Scientist: The target is an Rrf2 family transcriptional regulator from the FCB group.

Target sequence: MSTAFKLSEAVSIAIHSMMLITQSSSMINVIQISERLGASKHHVAKILQRLVKEDFLDSIRGPKGGFKLKKKASEITLYDIYKSIEGDLSPEYCVFESKLCPFDKCVMGVSGNKFTAEFVNYLKSETLDKYQNLK

Starting minibinder sequence: DEELYEEAQNGILDIVIHFDLDIDDVVEMFSSKKTANKFVERKYKDKEDVKFYKENYEELKKAAKELKNQ

Predicted complex (target, then binder):
């Protein structure tokens, strides 16, 4: 099965974990997140560690600790989260890398790939506070 | 007890996350009560956290081994 976009499991865990943490009125821990996502406790722990290092989350140490947002939910975009895991998502310049192109306009899309640009714009427009009241 | 076991797992994962140790290192650390207690006393400031790690050593040791096998 294929799709127009394939996002990594790491990005999926990162975004969904951030949404769960945003929705929680109290701290939420790795076990709770792992159970809600159906994901490996170890993999979730590694992703949350990354999000703490990237300053999205505060972690409260200890066996009764958990995670909470370090920044306001309105200041965190889905693109911020994506970038922290995968790096910048840039439009391709030329898929052929050809110097023989005789045309003024690229038929395959030029720098600023339309679909990639729209996807990036969507991710940048979506802040976590929009998901605080889902469910 | 399921609640104690969940807290033990979270306690082990807290060590992995905040001190950048892999699970194998933590399993080895918890193979000795003295070693584990010394680490916890050095690294954790909250007296209730230190108390938890020391009083539940056997459950934490079990949790570390189970987390390694996942």
């Amino acid at each position: 099965m294929s799709t127009a976009f394939k996002l990594s499991e790491a990005v999926s865990i990162a975004i969904h974990s951030m949404m769960l943490i945003t929705q929680s009125s109290s701290m939420i821990n790795v076990i709770q997140i792992s159970e809600r996502l159906g994901a490996s406790k170890h993999h979730v722990a590694k992703i949350l560690q990354r999000l703490v290092k990237e300053d999205f989350l505060d972690s409260i140490r200890g066996p009764k600790g958990g995670f909470k947002l370090k920044k306001k939910a309105s200041e965190i975009t889905l693109y911020d989260i994506y970038k922290s895991i995968e790096g910048d998502l840039s439009p391709e310049y030329c898929v052929f890398e050809s110097k023989l192109c005789p045309f003024d306009k690229c038929v395959m899309g030029v720098s600023g790939n339309k679909f990639t640009a729209e996807f990036v714009n969507y991710l940048k427009s979506e802040t976590l506070d929009k998901y605080q009241n889902l469910k | 007890d399921e609640e104690l076991y969940e807290e033990a797992q979270n306690g082990i994962l807290d060590i992995v996350i905040h001190f950048d140790l892999d699970i194998d290192d933590v399993v080895e650390m918890f193979s000795s009560k003295k070693t584990a207690n010394k680490f916890v006393e050095r690294k954790y400031k909250d007296k209730e956290d230190v108390k938890f790690y020391k009083e539940n050593y056997e459950e934490l040791k079990k949790a570390a081994k189970e987390l390694k096998n996942q």

The structures and changes in binding discussed here are all predicted, not measured.

What happens on swapping the binder's glutamine 9 to glutamate?

Colleague: The predicted effect is positive, and this variant becomes the running best. Gln9, in the binder's first helix, only grazes the target's Ile31 and Lys41. Glu9 rests against both and forms a salt bridge with Lys41. The two side chains are nearly the same size, so the gain probably comes from placing a negative charge beside the lysine.

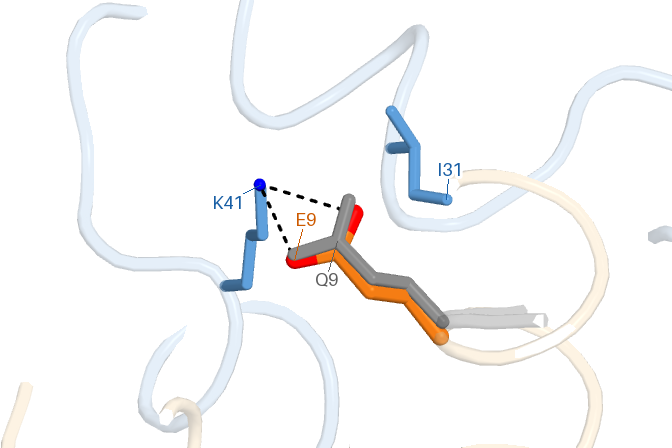
Glutamine 9 to glutamate, with the old side chain in gray, the new one in orange, and the target's Ile31 and Lys41 in blue. Each close-up shows one of several predicted models, with close polar atoms joined by dashes; the description keeps to bonds found in a majority of the models.

Scientist: What about leucine 67 to lysine, in the binder's fourth helix?

Colleague: The calculation strongly disfavors it. Leu67 lies against the target's Lys41, whereas the variant has no reliably predicted binding position. Repulsion between the two lysines is one plausible cause, and the loss of a hydrophobic side chain is another. Leu67 stays.

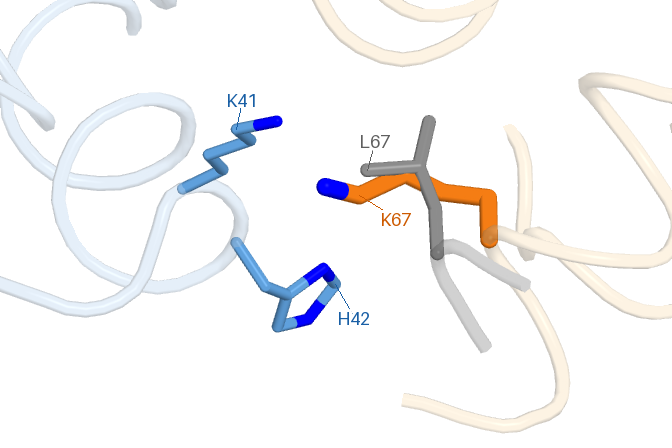
Leucine 67 to lysine, near the target's Lys41 and His42.

Scientist: And glutamate 9 to aspartate?

Colleague: That is expected to reduce affinity, so the running best keeps Glu9. Aspartate still touches the target's Ile31 and pairs its charge with Lys41, but it no longer nestles against that lysine. Being one methylene shorter, it seems to supply the charge without the same fit.

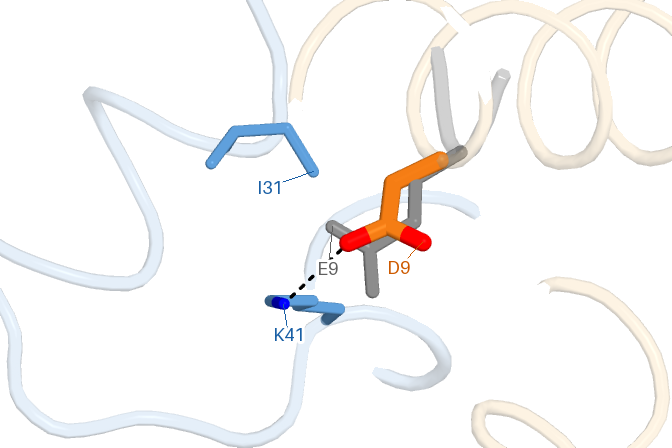
Glutamate 9 to aspartate, beside the target's Ile31 and Lys41.

Scientist: How does aspartate 20 to isoleucine fare, in the loop after the binder's first helix?

Colleague: Its predicted effect is strongly negative, and the swap is dropped. Asp20 makes a hydrogen bond to the target's Gln49 and a salt bridge with Lys53. Isoleucine's hydrocarbon side chain can do neither, which may be why the variant cannot be placed on the target with any certainty.

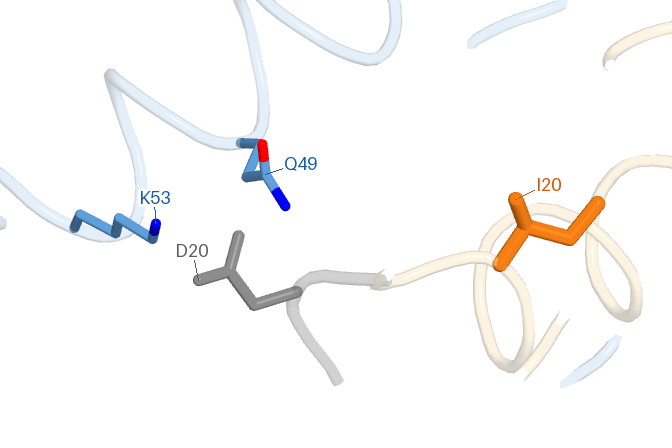
Aspartate 20 to isoleucine, laid onto the earlier design's pose, with the target's Gln49 and Lys53.

Scientist: What does leucine 67 to isoleucine do?

Colleague: It is favored by the calculation and joins Glu9 in the running best. Where Leu67 leans on the target's Lys41, Ile67 just brushes His42, and the binder's Leu13 picks up a contact with Lys41. Moving the branch in a side chain that stays hydrophobic may let its neighbors settle better. The contact made by Ile67 itself hardly explains the gain.

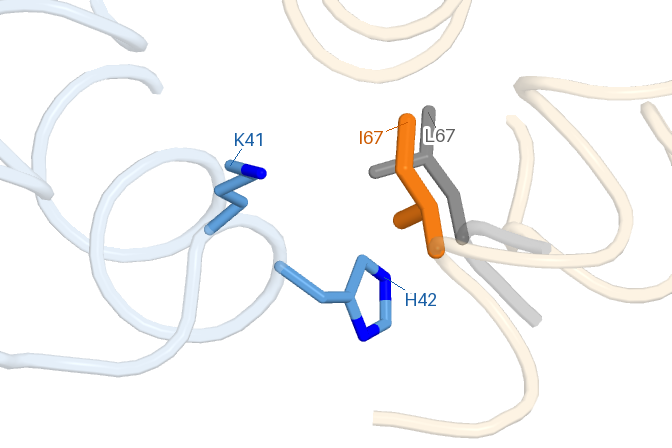
Leucine 67 to isoleucine, near the target's Lys41 and His42.

Scientist: In the binder's first helix, what about aspartate 14 to tyrosine?

Colleague: That swap is expected to reduce affinity sharply and is not kept. Asp14 fits against Arg61 and Gly62 in a target loop and hydrogen-bonds to the Gly62 backbone. With tyrosine, no dependable complex emerges. A large ring probably cannot be accommodated so close to the target's main chain.

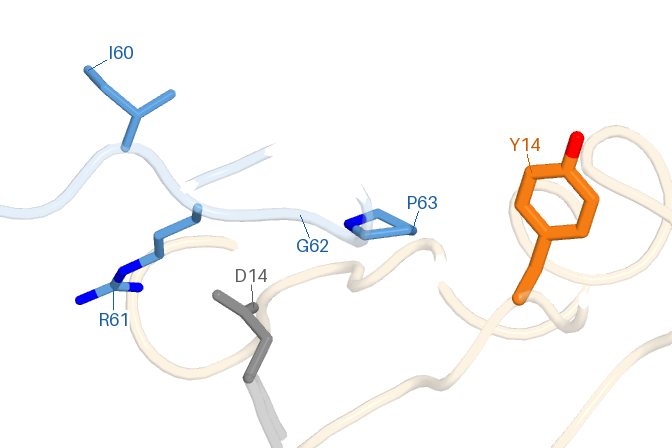
Aspartate 14 to tyrosine, laid onto the earlier design's pose, with the target's Arg61, Gly62 and Pro63.

Scientist: And glutamate 7 to leucine, on the same helix?

Colleague: The predicted effect is about neutral, so Glu7 remains. Both side chains lie against the target's Lys64. Leucine can meet the hydrocarbon part of a lysine but cannot pair with its charge, which suggests that a negative charge here adds little.

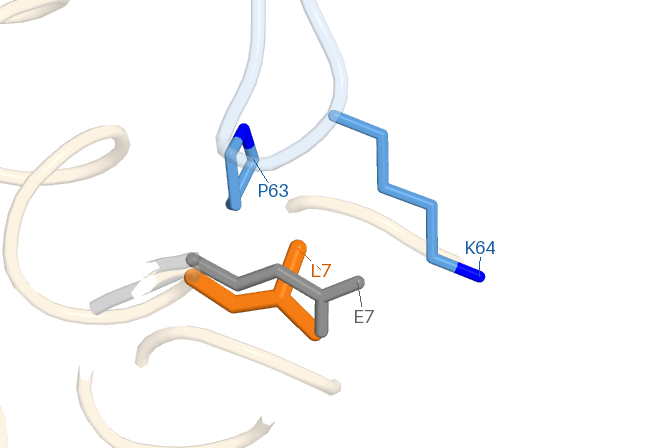
Glutamate 7 to leucine, beside the target's Pro63 and Lys64.

Scientist: What comes of glutamate 9 to tyrosine?

Colleague: It is heavily disfavored by the calculation, and Glu9 stays. Glutamate contacts the target's Ile31 and forms the salt bridge with Lys41, while the tyrosine variant's placement is too uncertain to read contacts from. The swap removes the charge and adds a bulky ring, and either could be responsible.

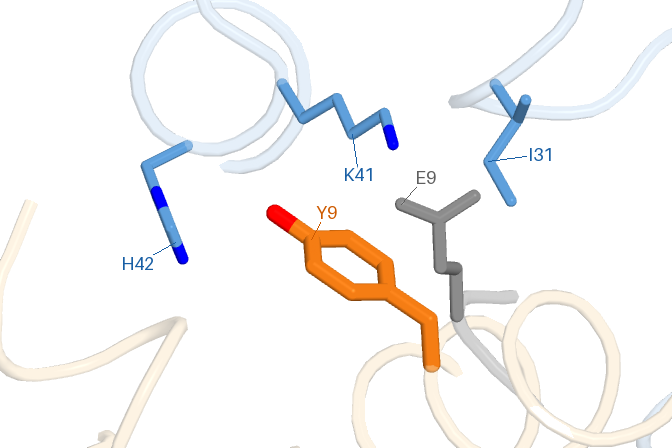
Glutamate 9 to tyrosine, with the target's Ile31, Lys41 and His42.

Scientist: How about glutamate 6 to lysine, early in the binder's first helix?

Colleague: Predicted affinity is essentially unchanged, and the running best keeps Glu6. Lysine preserves the contact with the target's Ile31 and adds a salt bridge to Glu35. Surface charge pairs often gain little over contact with water, which could be why this one brings no clear benefit.

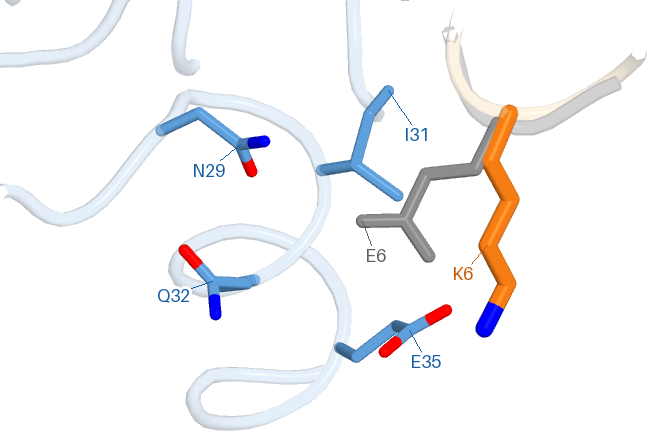
Glutamate 6 to lysine, near the target's Ile31 and Glu35.

Scientist: What is the result for glutamate 9 to valine?

Colleague: The predicted effect is large and negative, so Glu9 is retained. Valine still touches the target's Ile31 and Lys41, but the salt bridge is gone, so touching these residues is apparently not enough. Valine also suits helices poorly, which may add to the cost. Of the side chains tried here, only glutamate combines a negative charge with the length to lie along the lysine.

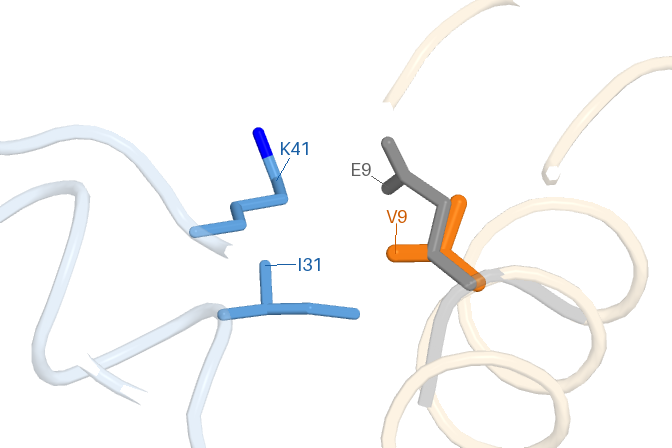
Glutamate 9 to valine, beside the target's Ile31 and Lys41.

Scientist: And one position along, asparagine 10 to isoleucine?

Colleague: The calculation disfavors it, and Asn10 stays. Asparagine sits against the target's Asn29 and Pro63 and hydrogen-bonds to the backbone of Pro63 and Gly65. Isoleucine keeps the packing and also reaches the target's Ile31, but gives up those bonds, which probably accounts for the decline. Elsewhere, binder Glu7 loses touch with target Lys64, and hydrogen bonds disappear between binder Ile17 and target Gln49, and between binder Gln70 and target Lys41.

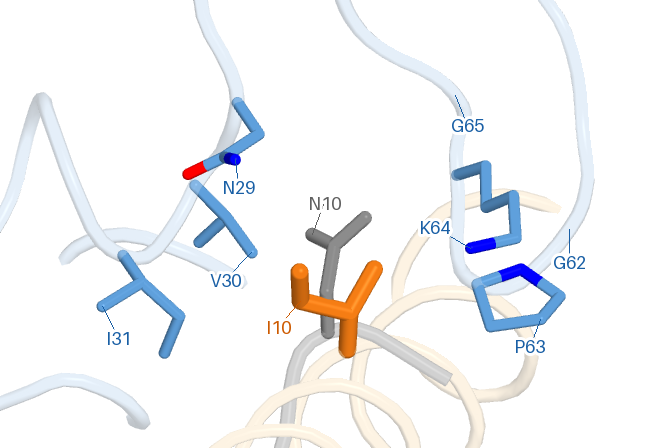
Asparagine 10 to isoleucine, with the target's Asn29, Ile31, Pro63 and Gly65.

Scientist: What about two swaps together, glutamate 6 to arginine and leucine 21 to lysine?

Colleague: The pair is expected to enhance affinity, and both enter the running best. Arg6 trades glutamate's contact with the target's Ile31 for a salt bridge to Glu35. In the binder's loop, Leu21 has no consistent partner on the target, while Lys21 lightly brushes the target's Lys46 and Gln49. Neither swap is tested alone, so neither can take the credit. Lysine at position 6 also pairs with Glu35 without a clear gain, so the new salt bridge may not be the whole explanation.

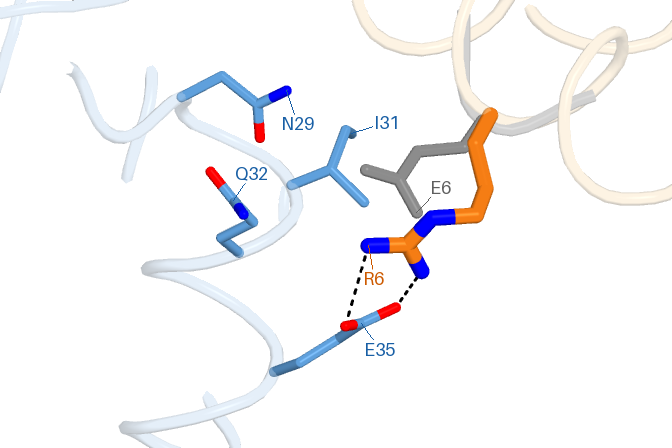
Glutamate 6 to arginine, near the target's Ile31 and Glu35.

Scientist: How does histidine 18 to isoleucine do, at the end of the binder's first helix?

Colleague: It is strongly disfavored by the calculation and is set aside. His18 rests against the target's Val52 and Arg61 and makes hydrogen bonds to Ser59 and Arg61. The variant gives no trustworthy bound arrangement. This partly polar patch seems to suit a flat ring that can form hydrogen bonds, and isoleucine offers neither feature.

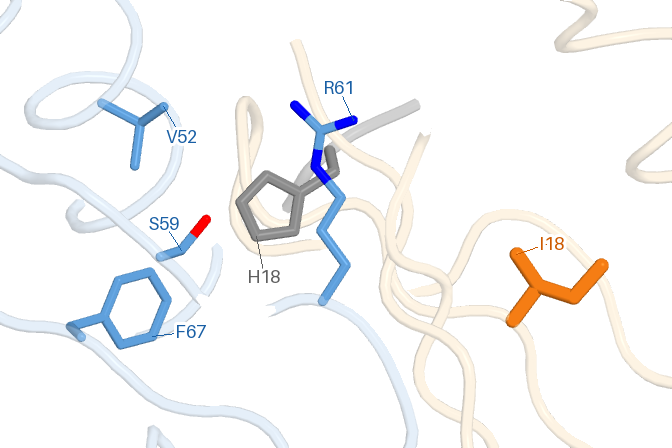
Histidine 18 to isoleucine, laid onto the earlier design's pose, with the target's Val52, Ser59 and Arg61.

Scientist: And valine 16 to histidine, combined with aspartate 22 to isoleucine?

Colleague: Together they are expected to reduce affinity greatly, and neither is carried forward. Val16, in the binder's first helix, hydrogen-bonds through its backbone to the target's Gln49, and Asp22, in the following loop, bonds to the target's His42. How the variant would sit is unclear. Isoleucine cannot replace aspartate's hydrogen bond, and histidine may crowd the space that valine fills, but the two effects cannot be separated.

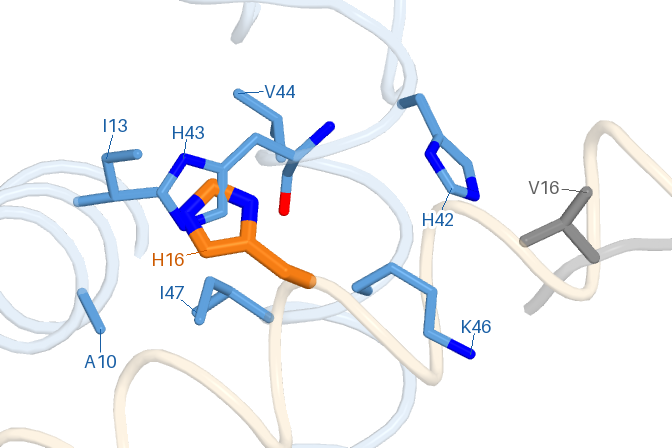
Valine 16 to histidine, laid onto the earlier design's pose, with the target's His42, His43 and Lys46.

Scientist: What happens with histidine 18 to tyrosine?

Colleague: The predicted effect is negative, so His18 remains. Tyrosine keeps the contacts with the target's Val52 and Arg61 and the hydrogen bond to Ser59, and adds packing against Ser59 and Phe67. The binder's Asp14 and Phe19 also gain interactions with target Arg61, as does Asp20 with target Gln49. However, histidine's hydrogen bond to Arg61 is lost, and binder Ile17 comes away from target Val30. A polar ring appears to be a closer substitute than isoleucine, but this larger one may disturb the neighboring fit.

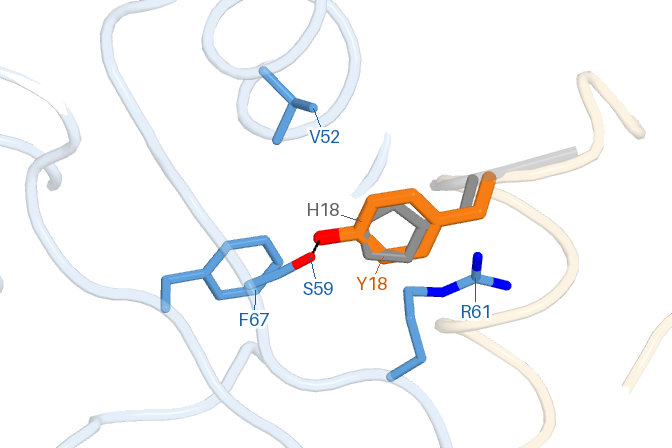
Histidine 18 to tyrosine, with the target's Val52, Ser59, Arg61 and Phe67.

Scientist: What about leucine 13 to tyrosine, also in the first helix?

Colleague: The calculation disfavors it by a wide margin, and Leu13 is kept. Either side chain contacts the target's Val30, Lys41 and Ala45, so the differences lie elsewhere. The binder's Ile17 and Ile23 lose their packing against the target's Val30 and His42, respectively, and binder Gln70 loses its hydrogen bond to target Lys41. Binder Asp20 does gain one to target Gln49. The bigger ring probably acts as a wedge, easing other parts of the interface apart.

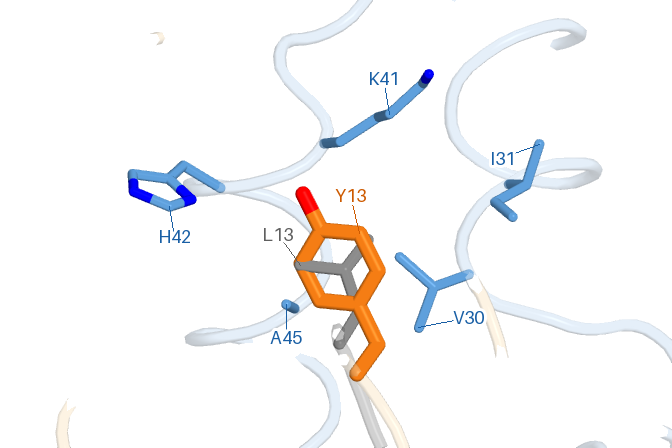
Leucine 13 to tyrosine, among the target's Val30, Lys41 and Ala45.

Scientist: And isoleucine 23 to threonine, at the start of the binder's second helix?

Colleague: A large drop in affinity is predicted, so Ile23 stays. It lies against the target's His42 and hydrogen-bonds to it through the binder's backbone. With threonine, the calculation finds no convincing way to seat the binder. That backbone bond remains possible in principle, so the likelier cause is the smaller, more polar side chain.

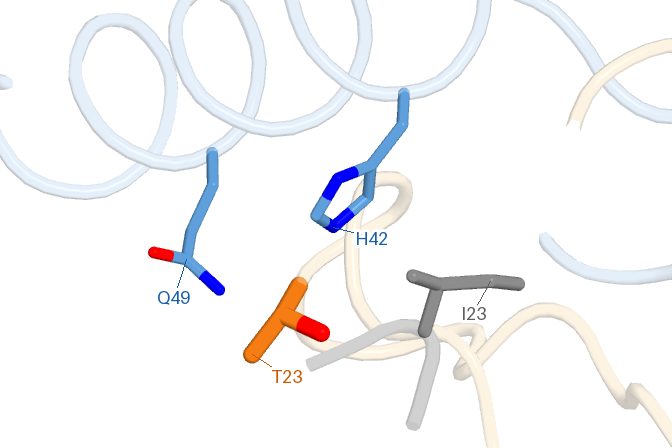
Isoleucine 23 to threonine, laid onto the earlier design's pose, with the target's His42 and Gln49.

Scientist: How does asparagine 10 to alanine fare?

Colleague: It is expected to reduce affinity and is not adopted. In the running best, Asn10 touches the target's Asn29 and Pro63 and hydrogen-bonds to the backbone of Gly62, Pro63 and Gly65. Alanine retains only the packing with Pro63. New contacts from binder Phe19 to target Arg61 and from binder Asp20 to target Gln49 do not make up the difference. Since isoleucine also falls short here, asparagine's hydrogen bonds are probably what matters.

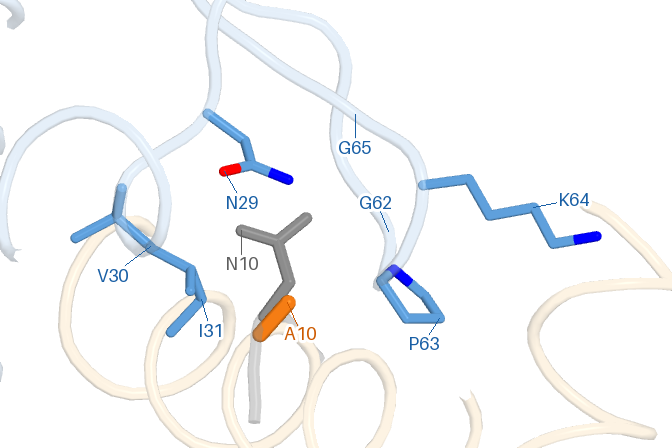
Asparagine 10 to alanine, with the target's Asn29, Gly62, Pro63 and Gly65.

Scientist: Which design comes out best overall?

Colleague: The one combining glutamine 9 to glutamate, leucine 67 to isoleucine, glutamate 6 to arginine and leucine 21 to lysine. The calculation strongly favors it over the start, and its interface is predicted with confidence.

Final sequence: DEELYREAENGILDIVIHFDKDIDDVVEMFSSKKTANKFVERKYKDKEDVKFYKENYEELKKAAKEIKNQ

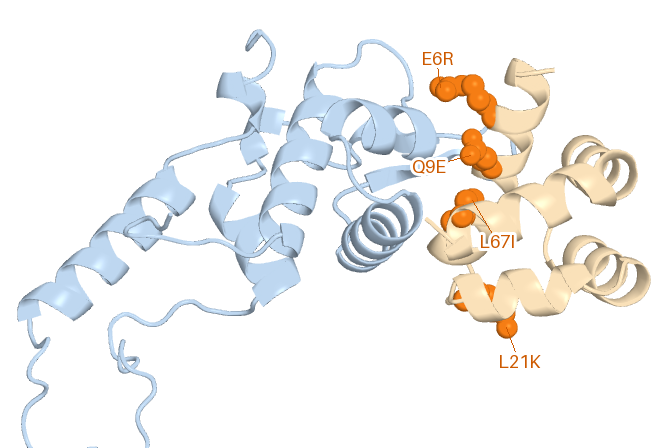
The whole final complex, with the target in pale blue, the binder in pale orange, and the side chains that differ from the start as orange spheres.

Scientist: So what does this target want from a binder?

Colleague: The predictions favor an interface carried by the binder's first helix and the loop after it. At its center, Leu13 and Ile17 provide aliphatic side chains for the target's hydrophobic patch around Val30 and Ala45. Around them, the preference is for closely fitted polar groups: Glu9 for the target's Lys41, compact Asn10 and Asp14 for the backbone of the target loop from Gly62 to Gly65, His18 for the target's Ser59 and Arg61, and Asp20 for its Lys53.

Near the target's His42, isoleucine is preferred at binder positions 23 and 67. Positions 6 and 7 are more tolerant, and Arg6 with Lys21 is supported only as a pair. The binder's Asp49, Phe52 and Tyr53 meet the target's Pro63, though their roles, like that of Ile17, rest on modelled contacts alone.

The predictions argue against tyrosine at binder positions 9, 13, 14 and 18, lysine at 67, threonine at 23, and nonpolar replacements for the polar side chains at 9, 10, 18 and 20. They favor side chains that match their site in both size and chemistry, even over ones that touch more of the target.